The starting design is a 112-residue nanobody set against a bacterial protein, the sulfur carrier subunit of molybdopterin synthase. Every structure and binding outcome here comes from prediction, and none has been measured.

Target sequence: MKQIKMLYFAKLKEETGVDSETVSTSAHTAANLYDELRDRYLFSLDSSVTQVAINEEFATMNTELTDGDQVVFIPPVAGG

Starting nanobody: EVQLVESGGGLVQAGGSLRLSCVASGISIRNDILAWYRQPPGNERDWVATIVRRSARYADSVKGRFTVSRDNAKNTLYLQMNSLEPEDTATYYCWDVKHDIWGQGTLVTVSS

The two are predicted to dock like this:
Amino acid sequence: MKQIKMLYFAKLKEETGVDSETVSTSAHTAANLYDELRDRYLFSLDSSVTQVAINEEFATMNTELTDGDQVVFIPPVAGG
Amino acid sequence: EVQLVESGGGLVQAGGSLRLSCVASGISIRNDILAWYRQPPGNERDWVATIVRRSARYADSVKGRFTVSRDNAKNTLYLQMNSLEPEDTATYYCWDVKHDIWGQGTLVTVSS
Repeated sequence: MKQIKMLYFAKLKEETGVDSETVSTSAHTAANLYDELRDRYLFSLDSSVTQVAINEEFATMNTELTDGDQVVFIPPVAGG
Repeated sequence: EVQLVESGGGLVQAGGSLRLSCVASGISIRNDILAWYRQPPGNERDWVATIVRRSARYADSVKGRFTVSRDNAKNTLYLQMNSLEPEDTATYYCWDVKHDIWGQGTLVTVSS
């Protein structure tokens, strides 16, 4: 199990109801983590349309997660 | 008070260029994830570009034509738009992702 620091913004902040949380997860990649959280919080957007930054650098959804990573998902639309 | 203010929009002929500015006050943008989105008339606010540290990513529709940059000393995010097309007509918004703050937008109209 890895401890991942999630920061939520825009639509994802609305859908989770929190700014941040530490997630204990066995997810291997950013995409796996996104899908886990999508199932948990019922995110409206799938991983294929969402960008990811890890530790304040651009990453891809195929990027492997490391314990202690900080992950931010950036949606393609911001509502409105 | 914390705000982002966009400027630099206007009317331009197809093939022209504009440089948009987004000035932050009340916060520092120094290490923030920053983005430009645009809202064509009657449509959703669509992603244009994101800057993380010194790296940038662009929507396919603007890649090669638009350049995002930041000047931390002036607390300002820029969008250089070249080879403008009528399809680029929209209100452009800057977004500080970390602080979840949007500007009020600047209108860009590209005429043929």

Residues are numbered sequentially along each chain, without an antibody numbering scheme. The nanobody's CDR2 gathers around target F58, which touches binder T50, V52, S55 and R57, while binder R53 forms a salt bridge with target E56. In CDR3, W95 and V97 rest against target F9, and D100 pairs with target K13. Framework residues Y37, W47 and W102 meet the target's C-terminal stretch, from P75 to A78.

## Round 1: K98W

Carrying K98W, the nanobody probably binds about as well as the starting design. The CDR3 lysine only grazes target F9, whereas the tryptophan reaches target L7 and Q70. These new contacts bring no clear predicted benefit, and K98 stays.

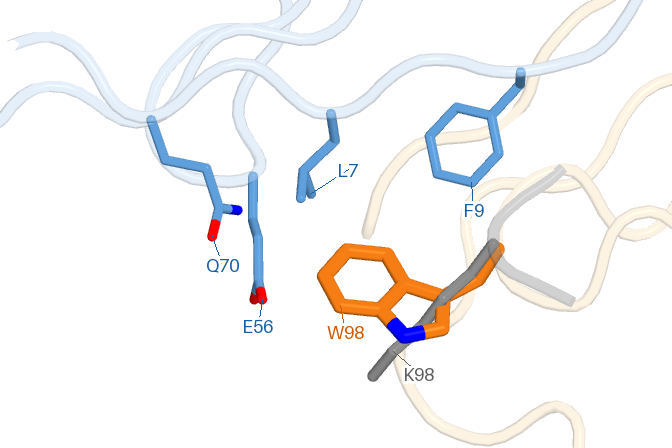
K98W is shown with target L7, F9, E56 and Q70, with the old side chain in gray, the new one in orange and target residues in blue. Each close-up shows one of several predicted models, with close polar atoms joined by dashes; the text counts only contacts that most of the models share.

## Round 2: R57N

With R57N, predicted affinity for the target improves. The CDR2 arginine lies against target F58 and hydrogen bonds to the backbone of target A59. Asparagine keeps the F58 contact and bonds to target Q51 instead, a partner that seems well suited to its short, neutral amide. The gain comes even though binder Y37 and W47 lose their hydrogen bonds to the target backbone at P75 and P76. R57N is carried forward.

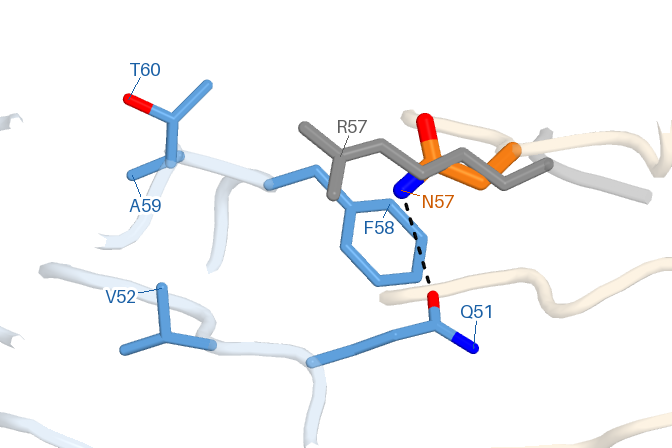
R57N is shown with target Q51, F58 and A59.

## Round 3: D100E

D100E seems to enhance affinity in the prediction. In the best design so far, CDR3 residue D100 sits near target E14, a like charge, and glutamate has the same neighbor. The longer side chain may have more freedom to ease the repulsion, and binder S55 gains a contact with target E57, but neither clearly explains the result. D100E joins R57N.

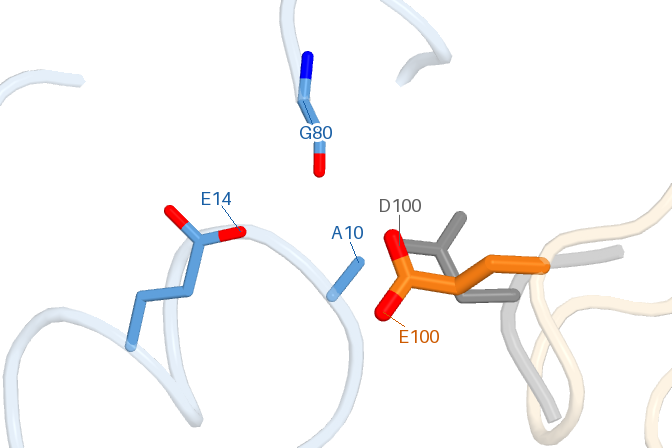
D100E is shown with target A10, E14 and G80.

## Round 4: V52A

Against this target, V52A makes for a much worse predicted binder. The CDR2 valine nestles among target A53, E56 and F58. With alanine, the complex cannot be modelled with confidence, so there are no new contacts to interpret. Removing two methyl groups plausibly takes away packing that anchors the loop. Valine is retained.

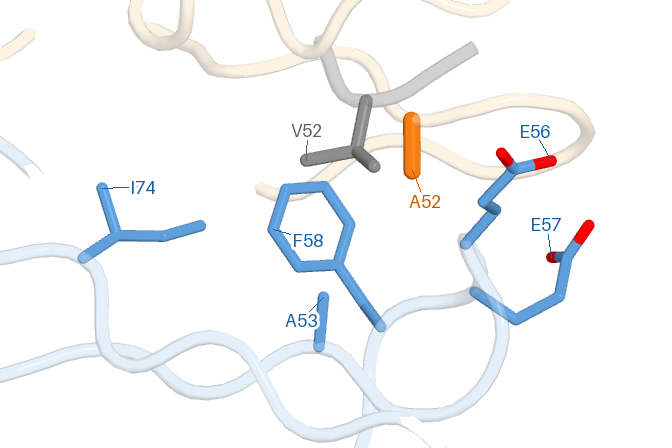
V52A is shown with target A53, E56 and F58.

## Round 5: N57W

Carrying N57W, the nanobody is probably a far weaker binder than the best design so far. Asparagine bonds to target Q51 while touching target F58, and the tryptophan variant yields no reliable binding geometry. An aromatic ring might look like a natural partner for F58, but this position appears to need something smaller and more polar. N57 stays.

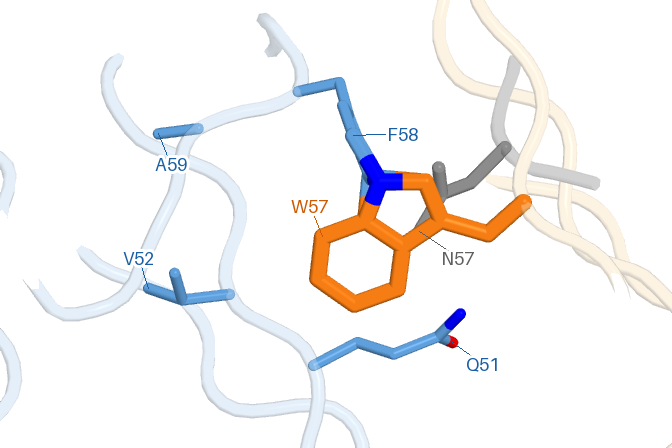
N57W is shown with target Q51 and F58.

## Round 6: N57R

N57R restores the original arginine, now alongside E100, and predicted affinity falls sharply. Arginine again touches target F58 and bonds to the A59 backbone, giving up the bond to Q51. In CDR1, binder I33 also trades target F9 for V72. The result agrees with round 2 and suggests that the two hydrogen bonds are not interchangeable. Asparagine is kept.

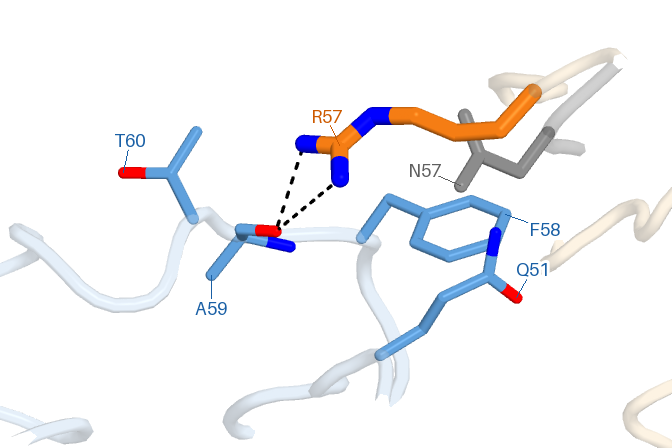
N57R is shown with target Q51, F58, A59 and T60.

## Round 7: T50L

T50L is expected to diminish affinity. The CDR2 threonine touches target F58, and leucine extends that contact to target Q51 and I74. Touching more residues does not guarantee a better fit: leucine may crowd the space, and it puts a purely nonpolar group beside the Q51 amide. T50 remains.

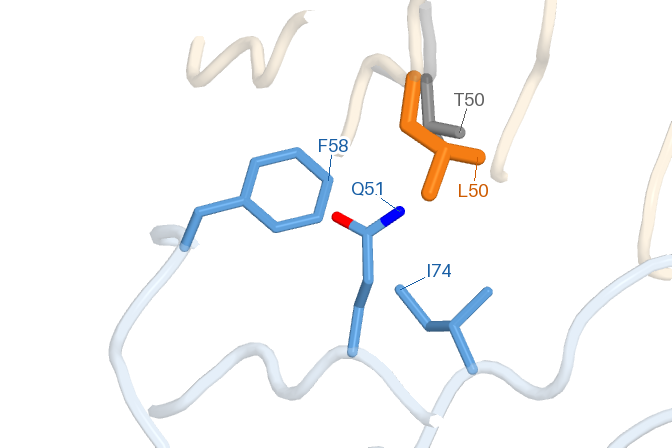
T50L is shown with target Q51, F58 and I74.

## Round 8: W95M

W95M makes for a worse binder in the model. By this stage, CDR3 residue W95 rests on target V77, and methionine does the same. However, nearby binder V97 loses its contact with target F9. The broad, rigid indole may hold CDR3 in a shape that flexible methionine cannot support. Tryptophan stays.

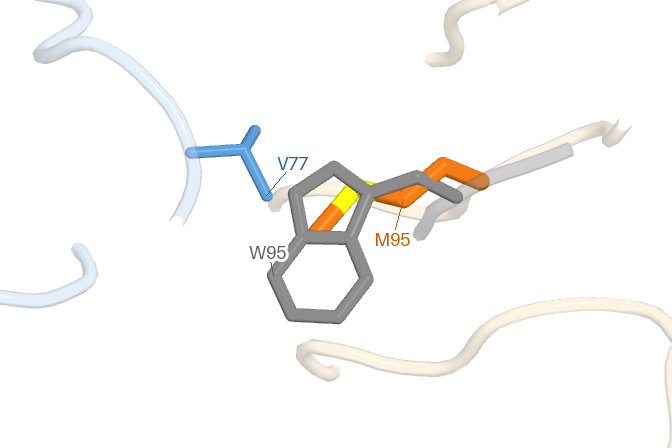
W95M is shown with target V77.

## Round 9: S55R

Carrying S55R, the nanobody probably binds much more weakly than the best design so far. The CDR2 serine fits against target E57 and hydrogen bonds to the F58 backbone. Arginine might seem attractive near acidic residues, yet it only brushes F58, and the nanobody shifts on the target.

Binder I33 loses target F9. Binder E100 leaves target E14 for a salt bridge with K13, but this does not make up the loss. A small side chain that can approach the backbone appears more valuable here than a positive charge, and S55 is retained.

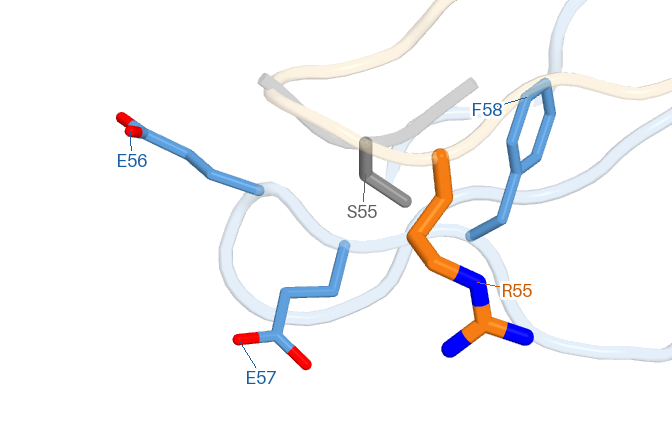
S55R is shown with target E56, E57 and F58.

## Round 10: V52I

With V52I, the modelled affinity improves. Isoleucine touches the same target residues as valine, A53, E56 and F58, and binder T50 gains a hydrogen bond to target Q51. Isoleucine keeps valine's branch at the beta carbon and adds one carbon, which probably fills the space more completely. V52I is carried forward with R57N/D100E.

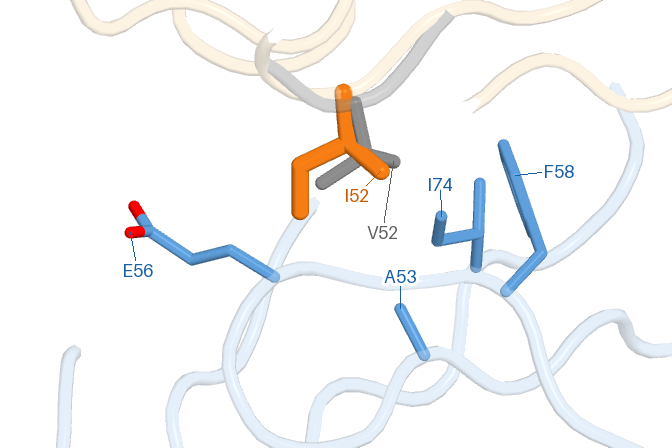
V52I is shown with target A53, E56 and F58.

## Round 11: I52L

I52L seems to diminish predicted affinity severely. Leucine keeps the contacts with target A53, E56 and F58 and adds E57, so the contacts alone do not explain the drop. The two side chains are isomers, but leucine branches one carbon farther from the backbone. Together with the alanine and valine results, this suggests that the site needs both sufficient bulk and beta branching. I52 stays.

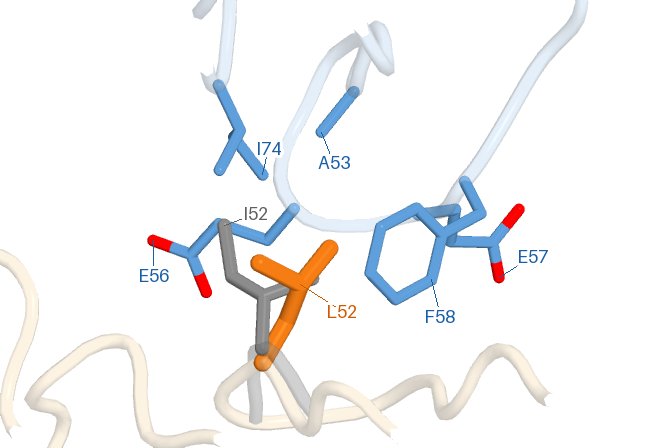
I52L is shown with target A53, E56, E57 and F58.

## Round 12: A56Y

Against the target, A56Y makes for a poorer predicted binder. This CDR2 position makes only glancing contact with target F58, whether it holds alanine or tyrosine. The added ring finds no new partner, and the contacts give no clear cause for the decline. Alanine is kept.

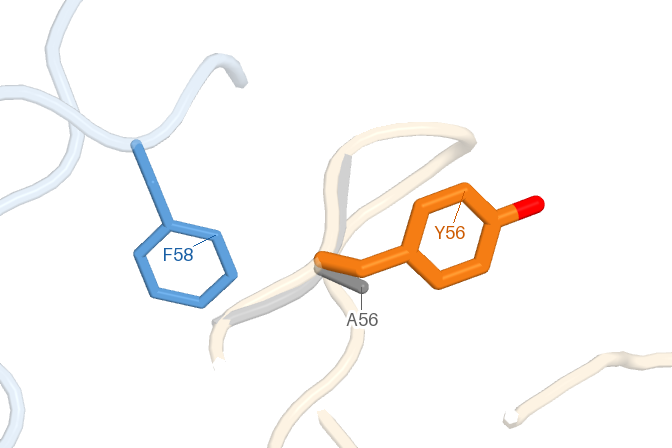
A56Y is shown with target F58.

## Round 13: T50D

Carrying T50D, the nanobody is probably a far weaker binder than the best design so far. Threonine now bonds to target Q51 as well as touching F58, and aspartate preserves both interactions. The likely cost is a charge partly buried beside an aromatic ring, since a carboxylate gives up water reluctantly. With leucine also disfavored, the position seems to suit a small, polar, uncharged side chain. T50 remains.

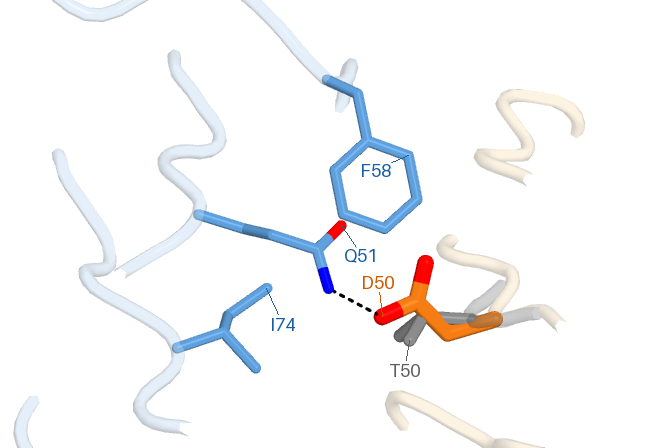
T50D is shown with target Q51, F58 and I74.

## Round 14: N57R

N57R returns, this time in a design containing I52, and predicted affinity again worsens greatly. Arginine touches target F58 but loses the Q51 bond, with no bond to A59 in exchange. The nanobody shifts: binder I33 leaves target F9 and I74, and binder Y37 loses its bond to the V77 backbone. As in round 9, a salt bridge between binder E100 and target K13 appears without rescuing the design. N57 stays, and it may help set the position of the whole nanobody.

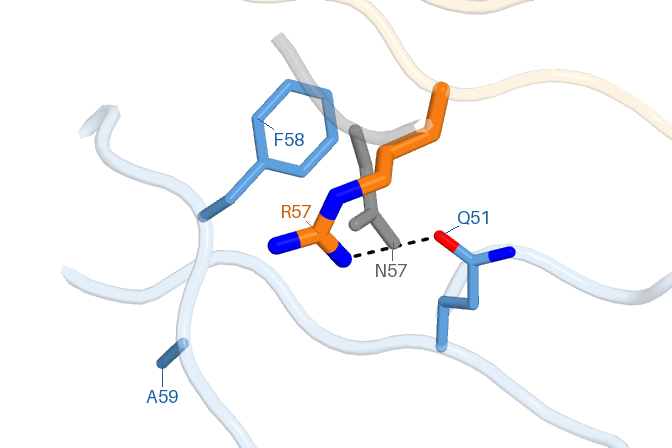
N57R is shown with target Q51, F58 and A59.

## Round 15: V97I

V97I appears to reduce affinity in the model. The CDR3 valine touches target F9, and isoleucine reaches A10 as well, but the hydrogen bond between binder T50 and target Q51 disappears. The extra carbon may nudge the nanobody enough to disturb CDR2. The same exchange that helped at position 52 is unfavorable here, and V97 is retained.

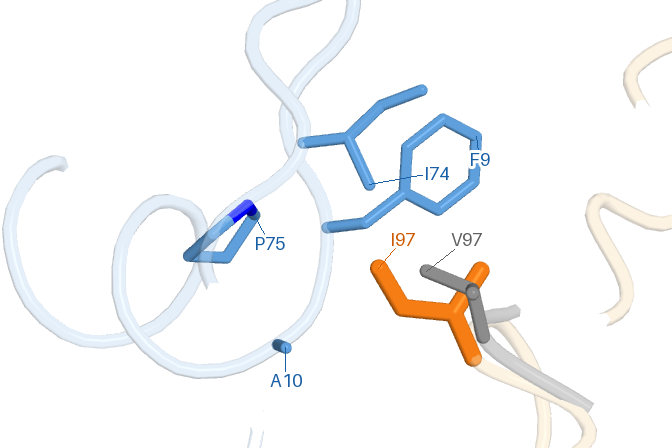
V97I is shown with target F9 and A10.

## Round 16: K98N

Against this target, K98N makes for a better predicted binder. By now the CDR3 lysine rests against target F9, and so does asparagine, leaving no new contact to account for the gain. Losing the charge alone is an incomplete explanation, since neutral tryptophan made little difference in round 1, though in an earlier design. A compact, polar side chain may simply suit this part of the loop. K98N is carried forward.

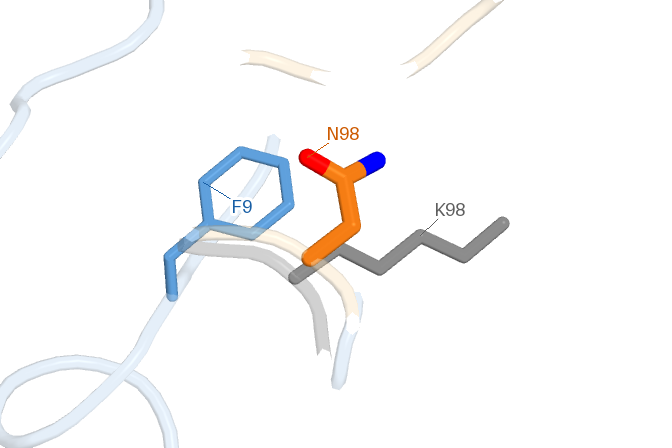
K98N is shown with target F9.

## Round 17: A56I

Carrying A56I, the nanobody probably binds about as well as the best design so far. Like alanine, isoleucine only skims target F58. This peripheral position tolerates isoleucine better than tyrosine, but neither offers an advantage, so A56 stays.

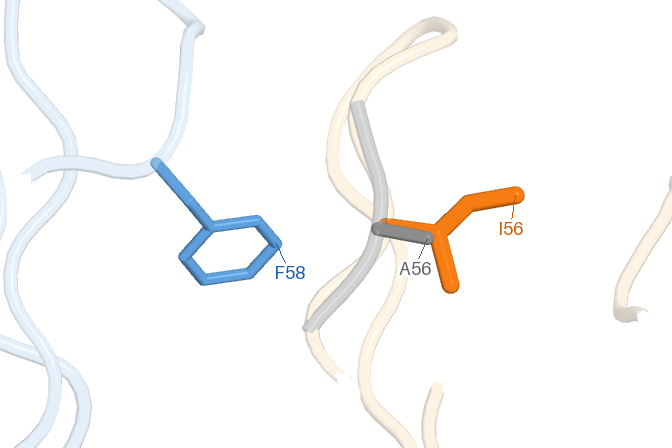
A56I is shown with target F58.

## The final design

The best design overall carries V52I/R57N/K98N/D100E. It is predicted to bind far better than the starting nanobody, and its interface is modelled with confidence.

Final nanobody: EVQLVESGGGLVQAGGSLRLSCVASGISIRNDILAWYRQPPGNERDWVATIIRRSANYADSVKGRFTVSRDNAKNTLYLQMNSLEPEDTATYYCWDVNHEIWGQGTLVTVSS

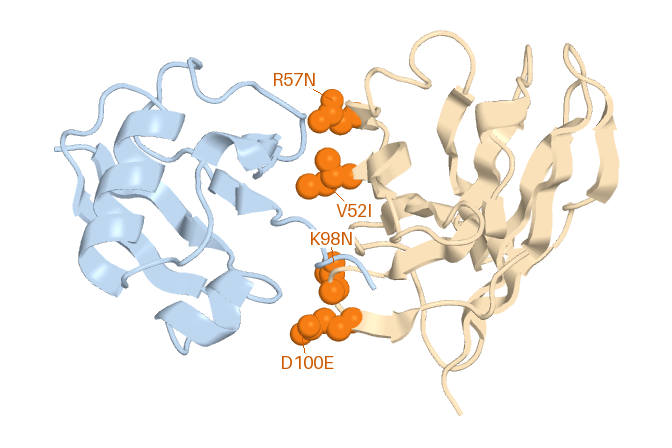
The whole final complex is shown with the target in pale blue, the binder in pale orange and the side chains that differ from the start as orange spheres.

## What this target wants

The predictions favor a closely fitted CDR2 around target F58 and Q51. Binder position 52 does best with a beta-branched hydrophobic residue, isoleucine ahead of valine, against target A53, E56 and F58. Positions 50, 55 and 57 favor small, neutral hydrogen bonders: T50 and N57 for target Q51, and S55 for the F58 backbone. Binder R53 keeps its salt bridge with target E56, although no substitution tests its importance.

The rest of the interface is largely nonpolar. Binder I33, V97 and N98 gather at target F9, while Y37, W95 and W102 meet target V77. Here the models prefer the large ring at 95, valine at 97 and a compact amide at 98. They also prefer glutamate to aspartate at 100, for reasons that remain unclear.

The predictions argue against alanine or leucine at 52, leucine or aspartate at 50, arginine at 55 or 57, and large aromatics at 56 or 57. Extra contacts, and even a new salt bridge, often accompany weaker predicted binding. What the models favor is a side chain whose shape and polarity suit its site while leaving the surrounding fit intact.